The target is Excinuclease ABC subunit A from Rheinheimera.

Target sequence: MNKIITLLALSAAVVSGAAQARNDVLTLPLDSIIGTEKAKQALHNVPVYFAGQEHPAISKNWGETSTSRKTNAFGKSDEEACQWVLLSALKVLQEAAQQRGYDAVVNIRSNYQNKEFSSATEFQCGAGAIMAGVALKGDLVKF

Starting nanobody, numbered sequentially along its chain: DVQLQASGGGSVQAGGSLRLSCVASQNISTNYGRGWYRQVPGSQRERVALIFRDVTIYAGSVEGRFTISRDNAKNSIYLQMNNLKPEDSAVYYCRAERSSTYWGQGTQVTVSS

In silico complex, binder last:
Amino acid sequence: MNKIITLLALSAAVVSGAAQARNDVLTLPLDSIIGTEKAKQALHNVPVYFAGQEHPAISKNWGETSTSRKTNAFGKSDEEACQWVLLSALKVLQEAAQQRGYDAVVNIRSNYQNKEFSSATEFQCGAGAIMAGVALKGDLVKF
Amino acid sequence: DVQLQASGGGSVQAGGSLRLSCVASQNISTNYGRGWYRQVPGSQRERVALIFRDVTIYAGSVEGRFTISRDNAKNSIYLQMNNLKPEDSAVYYCRAERSSTYWGQGTQVTVSS
Repeated sequence: MNKIITLLALSAAVVSGAAQARNDVLTLPLDSIIGTEKAKQALHNVPVYFAGQEHPAISKNWGETSTSRKTNAFGKSDEEACQWVLLSALKVLQEAAQQRGYDAVVNIRSNYQNKEFSSATEFQCGAGAIMAGVALKGDLVKF
Repeated sequence: DVQLQASGGGSVQAGGSLRLSCVASQNISTNYGRGWYRQVPGSQRERVALIFRDVTIYAGSVEGRFTISRDNAKNSIYLQMNNLKPEDSAVYYCRAERSSTYWGQGTQVTVSS
């Protein structure tokens, strides 16, 4: 009977790679967080537009920038952690526009683990037991 | 075709206020970018303010002094200009843009010392 525990310990050694981290790539709705009071308090007053969302005509395009952010997910649902890290990533993009005197960030796409996901209504987030991550690309523009 | 009629320009002393109006000839969707531009002779038109749905954007030189607003029932946008400075003197133009661009005729704003 105790030898079964030793065989499970060998199986646990094989499973030690599984203990390294759950990392589920989730596709989550933007409207669950964008436009909420939480988002308004966390973000700068710089408009952000995901790919496929309508925006004013662009007069100048500085070019593409990107960010990759992580947050502590402990004690949070996957959705809640992903929402916070999305806001963190969006804020970095907004700051990039502000630093250059630009108006907005457009054509925002998820790029988690270098896999681009383009949606007007959803974003992608890597969710694990203790960490969540979001990667975004976007263009800094003047209207 | 959309036609834009700008009005409300005039002469005022520095520190004064003016309100510009721009009426469109027909109902314009909120998906149009609407805005105010200004031009002094010999320079390019510069954007002063833009409104698009719930978003407003201002030139740094006018932020805190000018306010753009929209009244969809009147097919109109406005520019409330407070604490005017001589540097604000220009011809002001309104614009509507989505797939096509429409400009109003200019209205002169003159701010004296």

Every structure here is computed rather than measured, as is every verdict on whether an edit strengthens, weakens or preserves binding.

## Trial 1: S99G

After S99G, predicted binding to the target is reduced. Ser99, in the binder's CDR3 loop, has no lasting contact with the target, and the glycine variant cannot be placed reliably. The contacts leave this loss unexplained, and we keep the starting design.

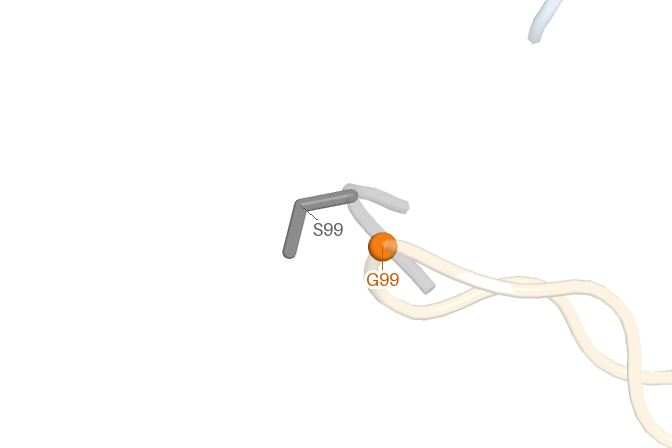
S99G has no target residue near enough to draw; close-ups show the old side chain in gray, the new one in orange and target residues in blue. In every panel, a dashed line is a polar contact in that particular model; a bond that most other predictions lack is treated as absent in the text.

## Trial 2: L50V

With L50V, the binder is predicted to rank far below the best design so far. Leu50, in CDR2, rests against the target's Pro56 and Phe143, while valine leaves the complex uncertain. Valine is also hydrophobic but is a carbon shorter, so it may fail to reach those rings.

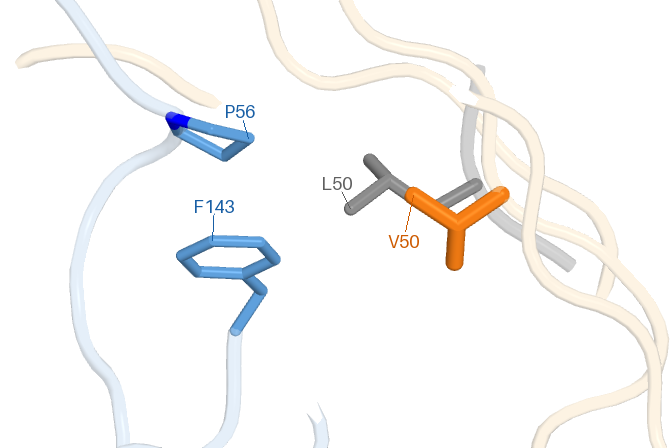
L50V is shown with target residues Pro56 and Phe143.

## Trial 3: V55Y

V55Y is expected to make the binder much less potent at binding the target. Val55, in CDR2, sits against the target's Pro47, a small nonpolar side chain meeting a nonpolar ring. With tyrosine, no dependable arrangement emerges, perhaps because there is too little room for it.

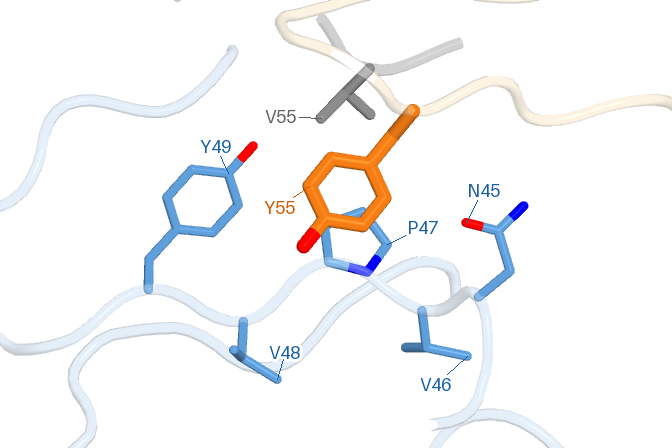
V55Y appears beside the target stretch from Asn45 to Tyr49.

## Trial 4: E97D

The prediction for E97D is a setback. Glu97, in CDR3, leans on the target's Ala57, and we cannot say with confidence where the aspartate variant sits. The charge is the same, which suggests that the extra length of glutamate matters.

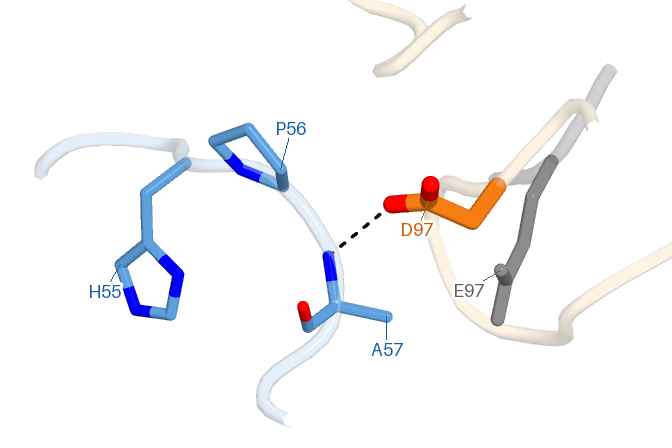
E97D is shown near the target's His55, Pro56 and Ala57.

## Trial 5: F52L

Computed binding falls sharply after F52L. Phe52, in CDR2, lies along a target loop at Glu54, His55 and Pro56. The leucine variant has no well-defined placement, so hydrophobic character alone seems a poor substitute for a broad, flat ring.

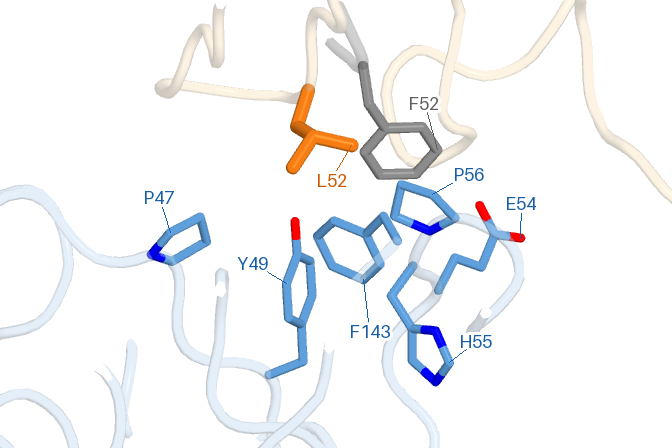
F52L is drawn with target residues including Glu54, His55 and Pro56.

## Trial 6: F52K

With F52K, the modelled binder lands far below the best design so far. It gives up the same ring against the target's Glu54, His55 and Pro56, and no convincing complex forms. Lysine could in principle pair with that glutamate, but a flexible, charged chain apparently cannot replace the aromatic surface.

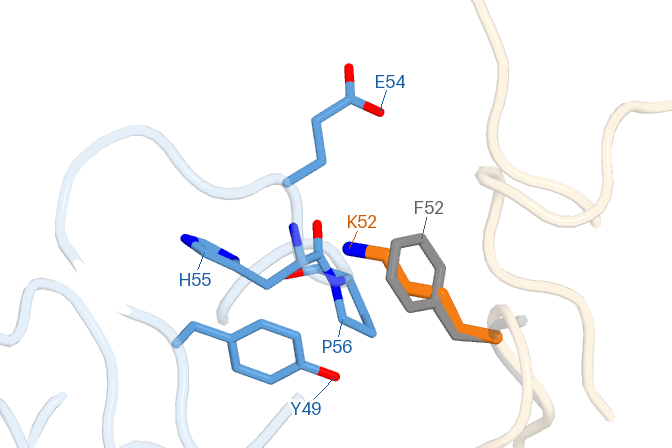
F52K is laid onto the earlier design's pose, beside the target's Tyr49, Glu54, His55 and Pro56.

## Trial 7: F52P

F52P makes for a weaker binder in the prediction, and its position on the target becomes unclear. Proline offers much less surface to the target loop than the binder's Phe52 does, and it also constrains the backbone. Either effect could contribute.

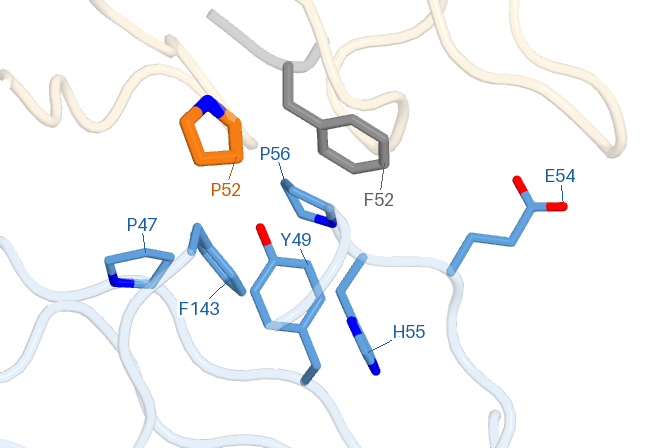
F52P appears among target residues including Glu54, His55 and Pro56.

## Trial 8: I57Y

For I57Y, the computed result is a large setback. Ile57, in CDR2, nestles against the target's Asp103 and Phe143, whereas the tyrosine variant finds no reliable fit. A compact aliphatic side chain probably suits this spot better than a ring with a polar tip.

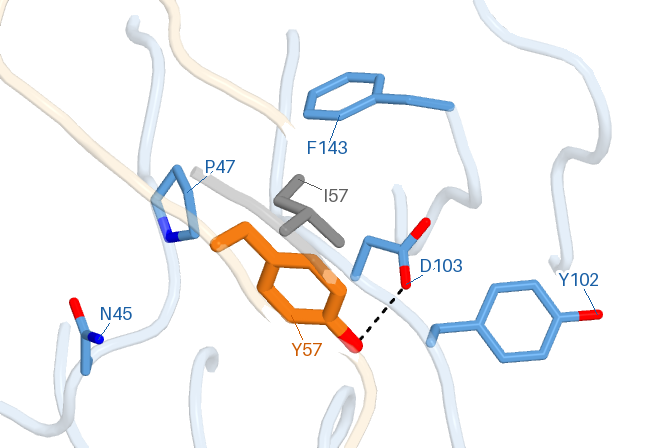
I57Y is shown with target residues including Pro47, Asp103 and Phe143.

## Trial 9: R98L

After R98L, predicted binding is greatly reduced. Arg98, in CDR3, forms a salt bridge with the target's Glu54. Leucine cannot supply that charge, which plausibly explains why the complex becomes uncertain. The starting design is still the best design so far.

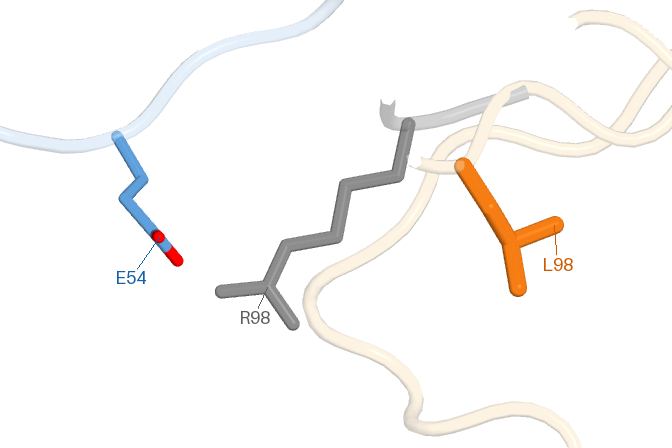
R98L is overlaid on the earlier design's pose, next to the target's Glu54.

## Trial 10: G33A

With G33A, the binder is predicted to rank far above the best design so far. Gly33, in CDR1, makes no consistent contact, but alanine's methyl group reaches the target's Pro56. It likely fills a small gap, and may also steady the binder's backbone.

Other contacts shift too. The binder's Glu97 gains a hydrogen bond to the backbone of the target's Ala57. Meanwhile, the binder's Asn31 loses its hydrogen bond to the target's Glu54, and the binder's Leu50 comes away from the target's Pro56. The trade appears worthwhile, and we carry G33A forward.

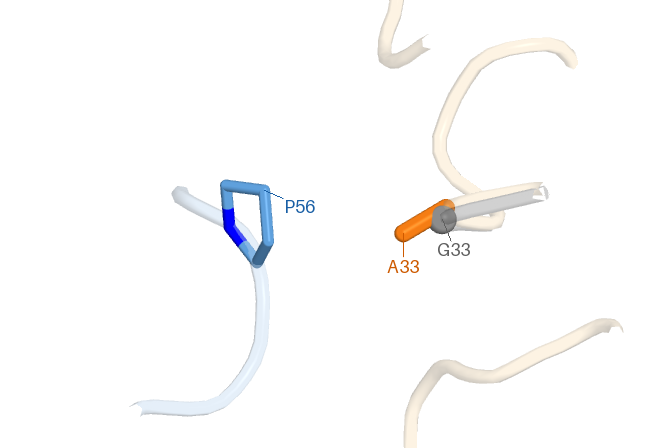
G33A is shown beside the target's Pro56.

## Trial 11: E97D

E97D, now on top of G33A, is expected to leave the binder less potent at binding. Glu97 both presses against the target's Ala57 and hydrogen-bonds to its backbone, while aspartate only grazes that residue. The binder's Leu50 regains the target's Pro56, evidently without making up the difference. Again, reach seems to matter, and glutamate stays.

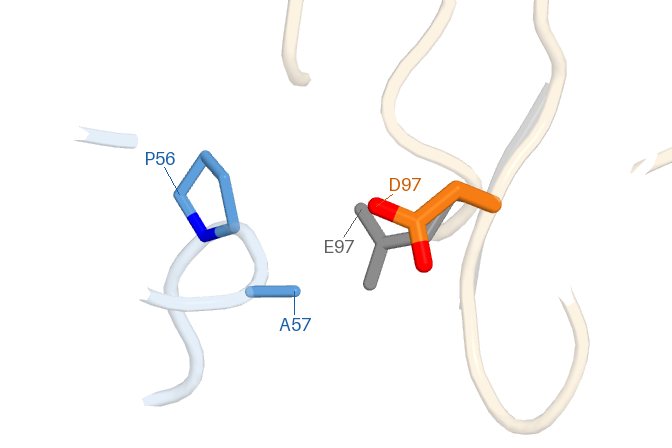
E97D is drawn with the target's Pro56 and Ala57.

## Trial 12: F52M

The computed verdict on F52M is a major setback. The binder's Phe52 covers the target's Glu54, His55 and Pro56, but methionine yields no trustworthy placement. As methionine is fairly large and nonpolar, this adds to the case that the ring's shape is important.

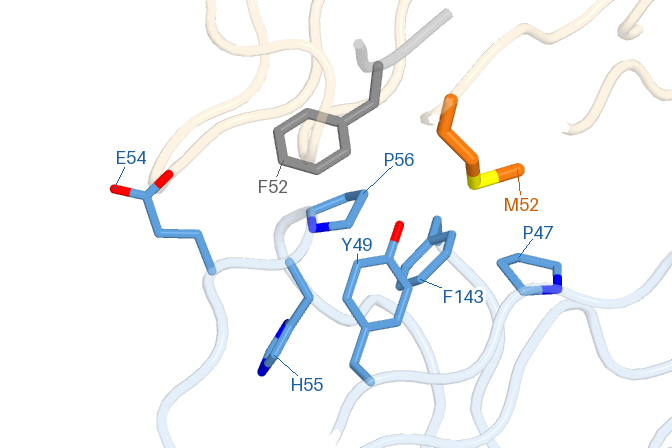
F52M appears with target residues including Tyr49, Glu54, His55 and Pro56.

## Trial 13: S99G

After S99G, this time with Ala33 in the binder, predicted binding improves. Neither serine nor glycine holds a contact with the target. Elsewhere, though, the binder's Leu50 returns to the target's Pro56, and the binder's Phe52 picks up the target's Tyr49.

Glycine may let CDR3 relax so that the whole binding face settles differently. The same edit hurt the starting design, so its value depends on G33A. We carry G33A+S99G forward.

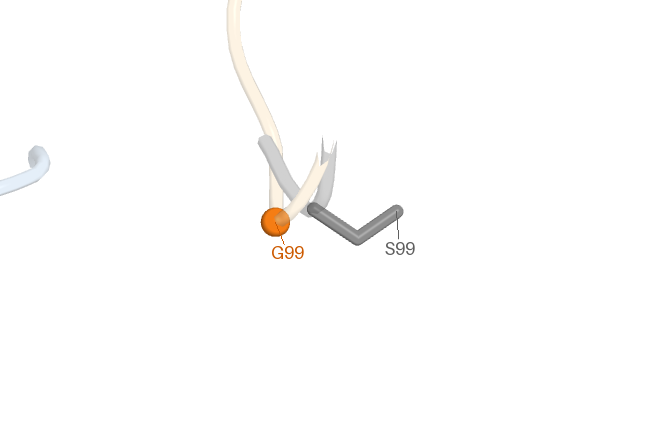
S99G is shown with no target residue close enough to draw.

## Trial 14: F52Y

With F52Y, the binder is expected to rank alongside the best design so far. Tyrosine keeps the ring against the target's Tyr49, His55 and Pro56, and now meets Glu54 through a hydrogen bond to that residue's backbone. The binder's Leu50 loses touch with the target's Pro56, possibly offsetting any gain. The aromatic swap is tolerated, but Phe52 stays.

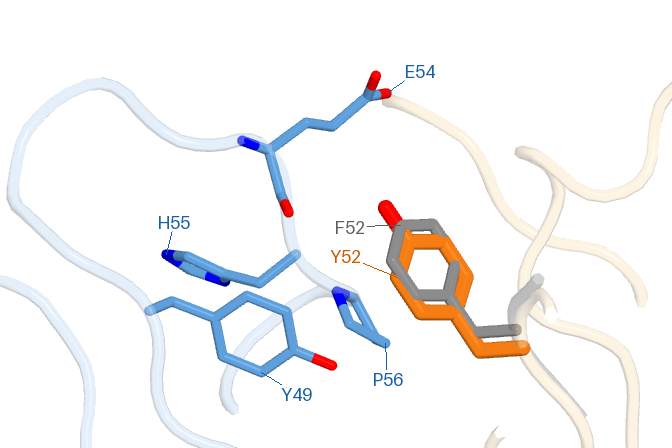
F52Y is drawn beside the target's Tyr49, Glu54, His55 and Pro56.

## Trial 15: I57H

I57H renders the binder far weaker in the prediction. Isoleucine fits against the target's Asp103 and Phe143, and with histidine the binder has no clear seat. Histidine and tyrosine both bring a rigid ring with polar atoms, so either shape or polarity could be the trouble.

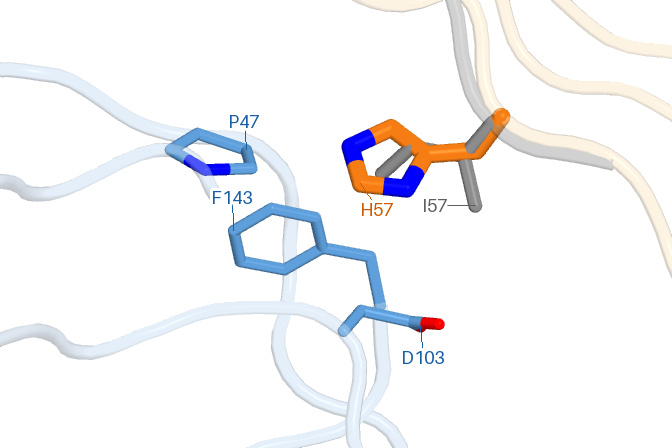
I57H is laid onto the earlier design's pose, with the target's Pro47, Asp103 and Phe143.

## Trial 16: R98F

R98F amounts to a large predicted setback. The salt bridge from the binder's Arg98 to the target's Glu54 disappears, and phenylalanine makes no stable contact in its place. The binder's Phe52 also loses the target's Tyr49. Both hydrophobic replacements fare badly, which points to a need for the charge pair.

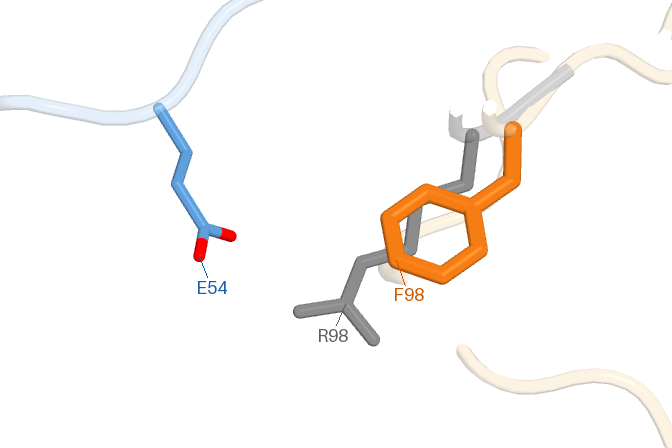
R98F is shown near the target's Glu54.

## Trial 17: R95M

Modelled binding drops steeply after R95M. Neither arginine nor methionine at this CDR3 position keeps a contact with the target, and the binder's Leu50 even gains one with the target's Phe143. The contacts do not account for the loss. Arg95 might support the loop's shape or contribute a useful charge, and it stays.

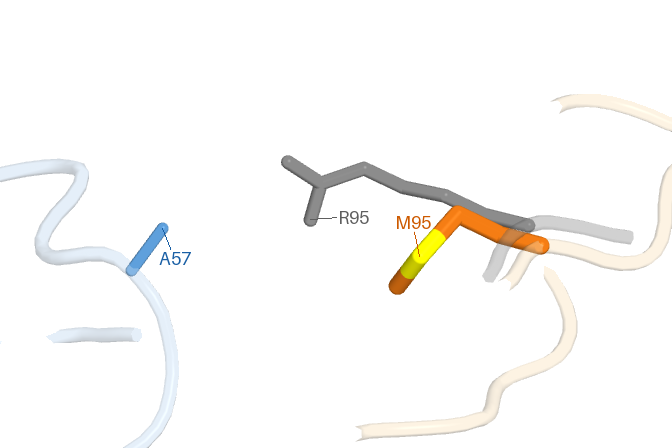
R95M appears with the target's Ala57.

## What this target wants from a binder

The best design overall is G33A+S99G, which has a confidently modelled interface and is predicted to bind far better than the starting nanobody.

Final sequence: DVQLQASGGGSVQAGGSLRLSCVASQNISTNYARGWYRQVPGSQRERVALIFRDVTIYAGSVEGRFTISRDNAKNSIYLQMNNLKPEDSAVYYCRAERGSTYWGQGTQVTVSS

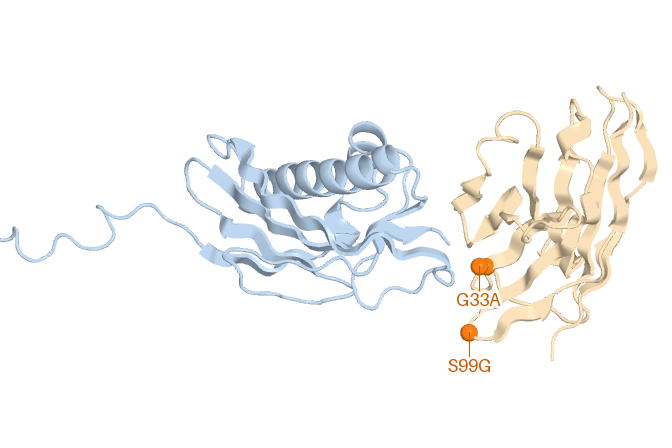
The whole final complex shows the target in pale blue and the binder in pale orange, with G33A+S99G marked by orange spheres.

The predictions favor a close, largely nonpolar fit around the target's Pro56. On the binder, that means a small alanine at 33, leucine at 50 and an aromatic ring at 52, either phenylalanine or tyrosine. Compact aliphatic side chains complete the patch, with the binder's Val55 against the target's Pro47 and the binder's Ile57 against the target's Asp103 and Phe143.

They also favor long, charged side chains around that patch. The binder's Arg98 and Arg53 form salt bridges with the target's Glu54, and the binder's Glu97 reaches the backbone of the target's Ala57. Framework Arg47 pairs with the target's Asp103 and hydrogen-bonds to the backbone of its Phe143. Arg47 and Arg53 are never edited, so their importance is inferred from contacts alone.

Among binder positions without direct contact, the predictions favor keeping Arg95, and glycine at 99 once Ala33 is present. They argue against shortening the side chains at 50 or 97, putting bulky rings at 55 or 57, removing the aromatic ring at 52, and trading the arginines at 95 or 98 for hydrophobic residues.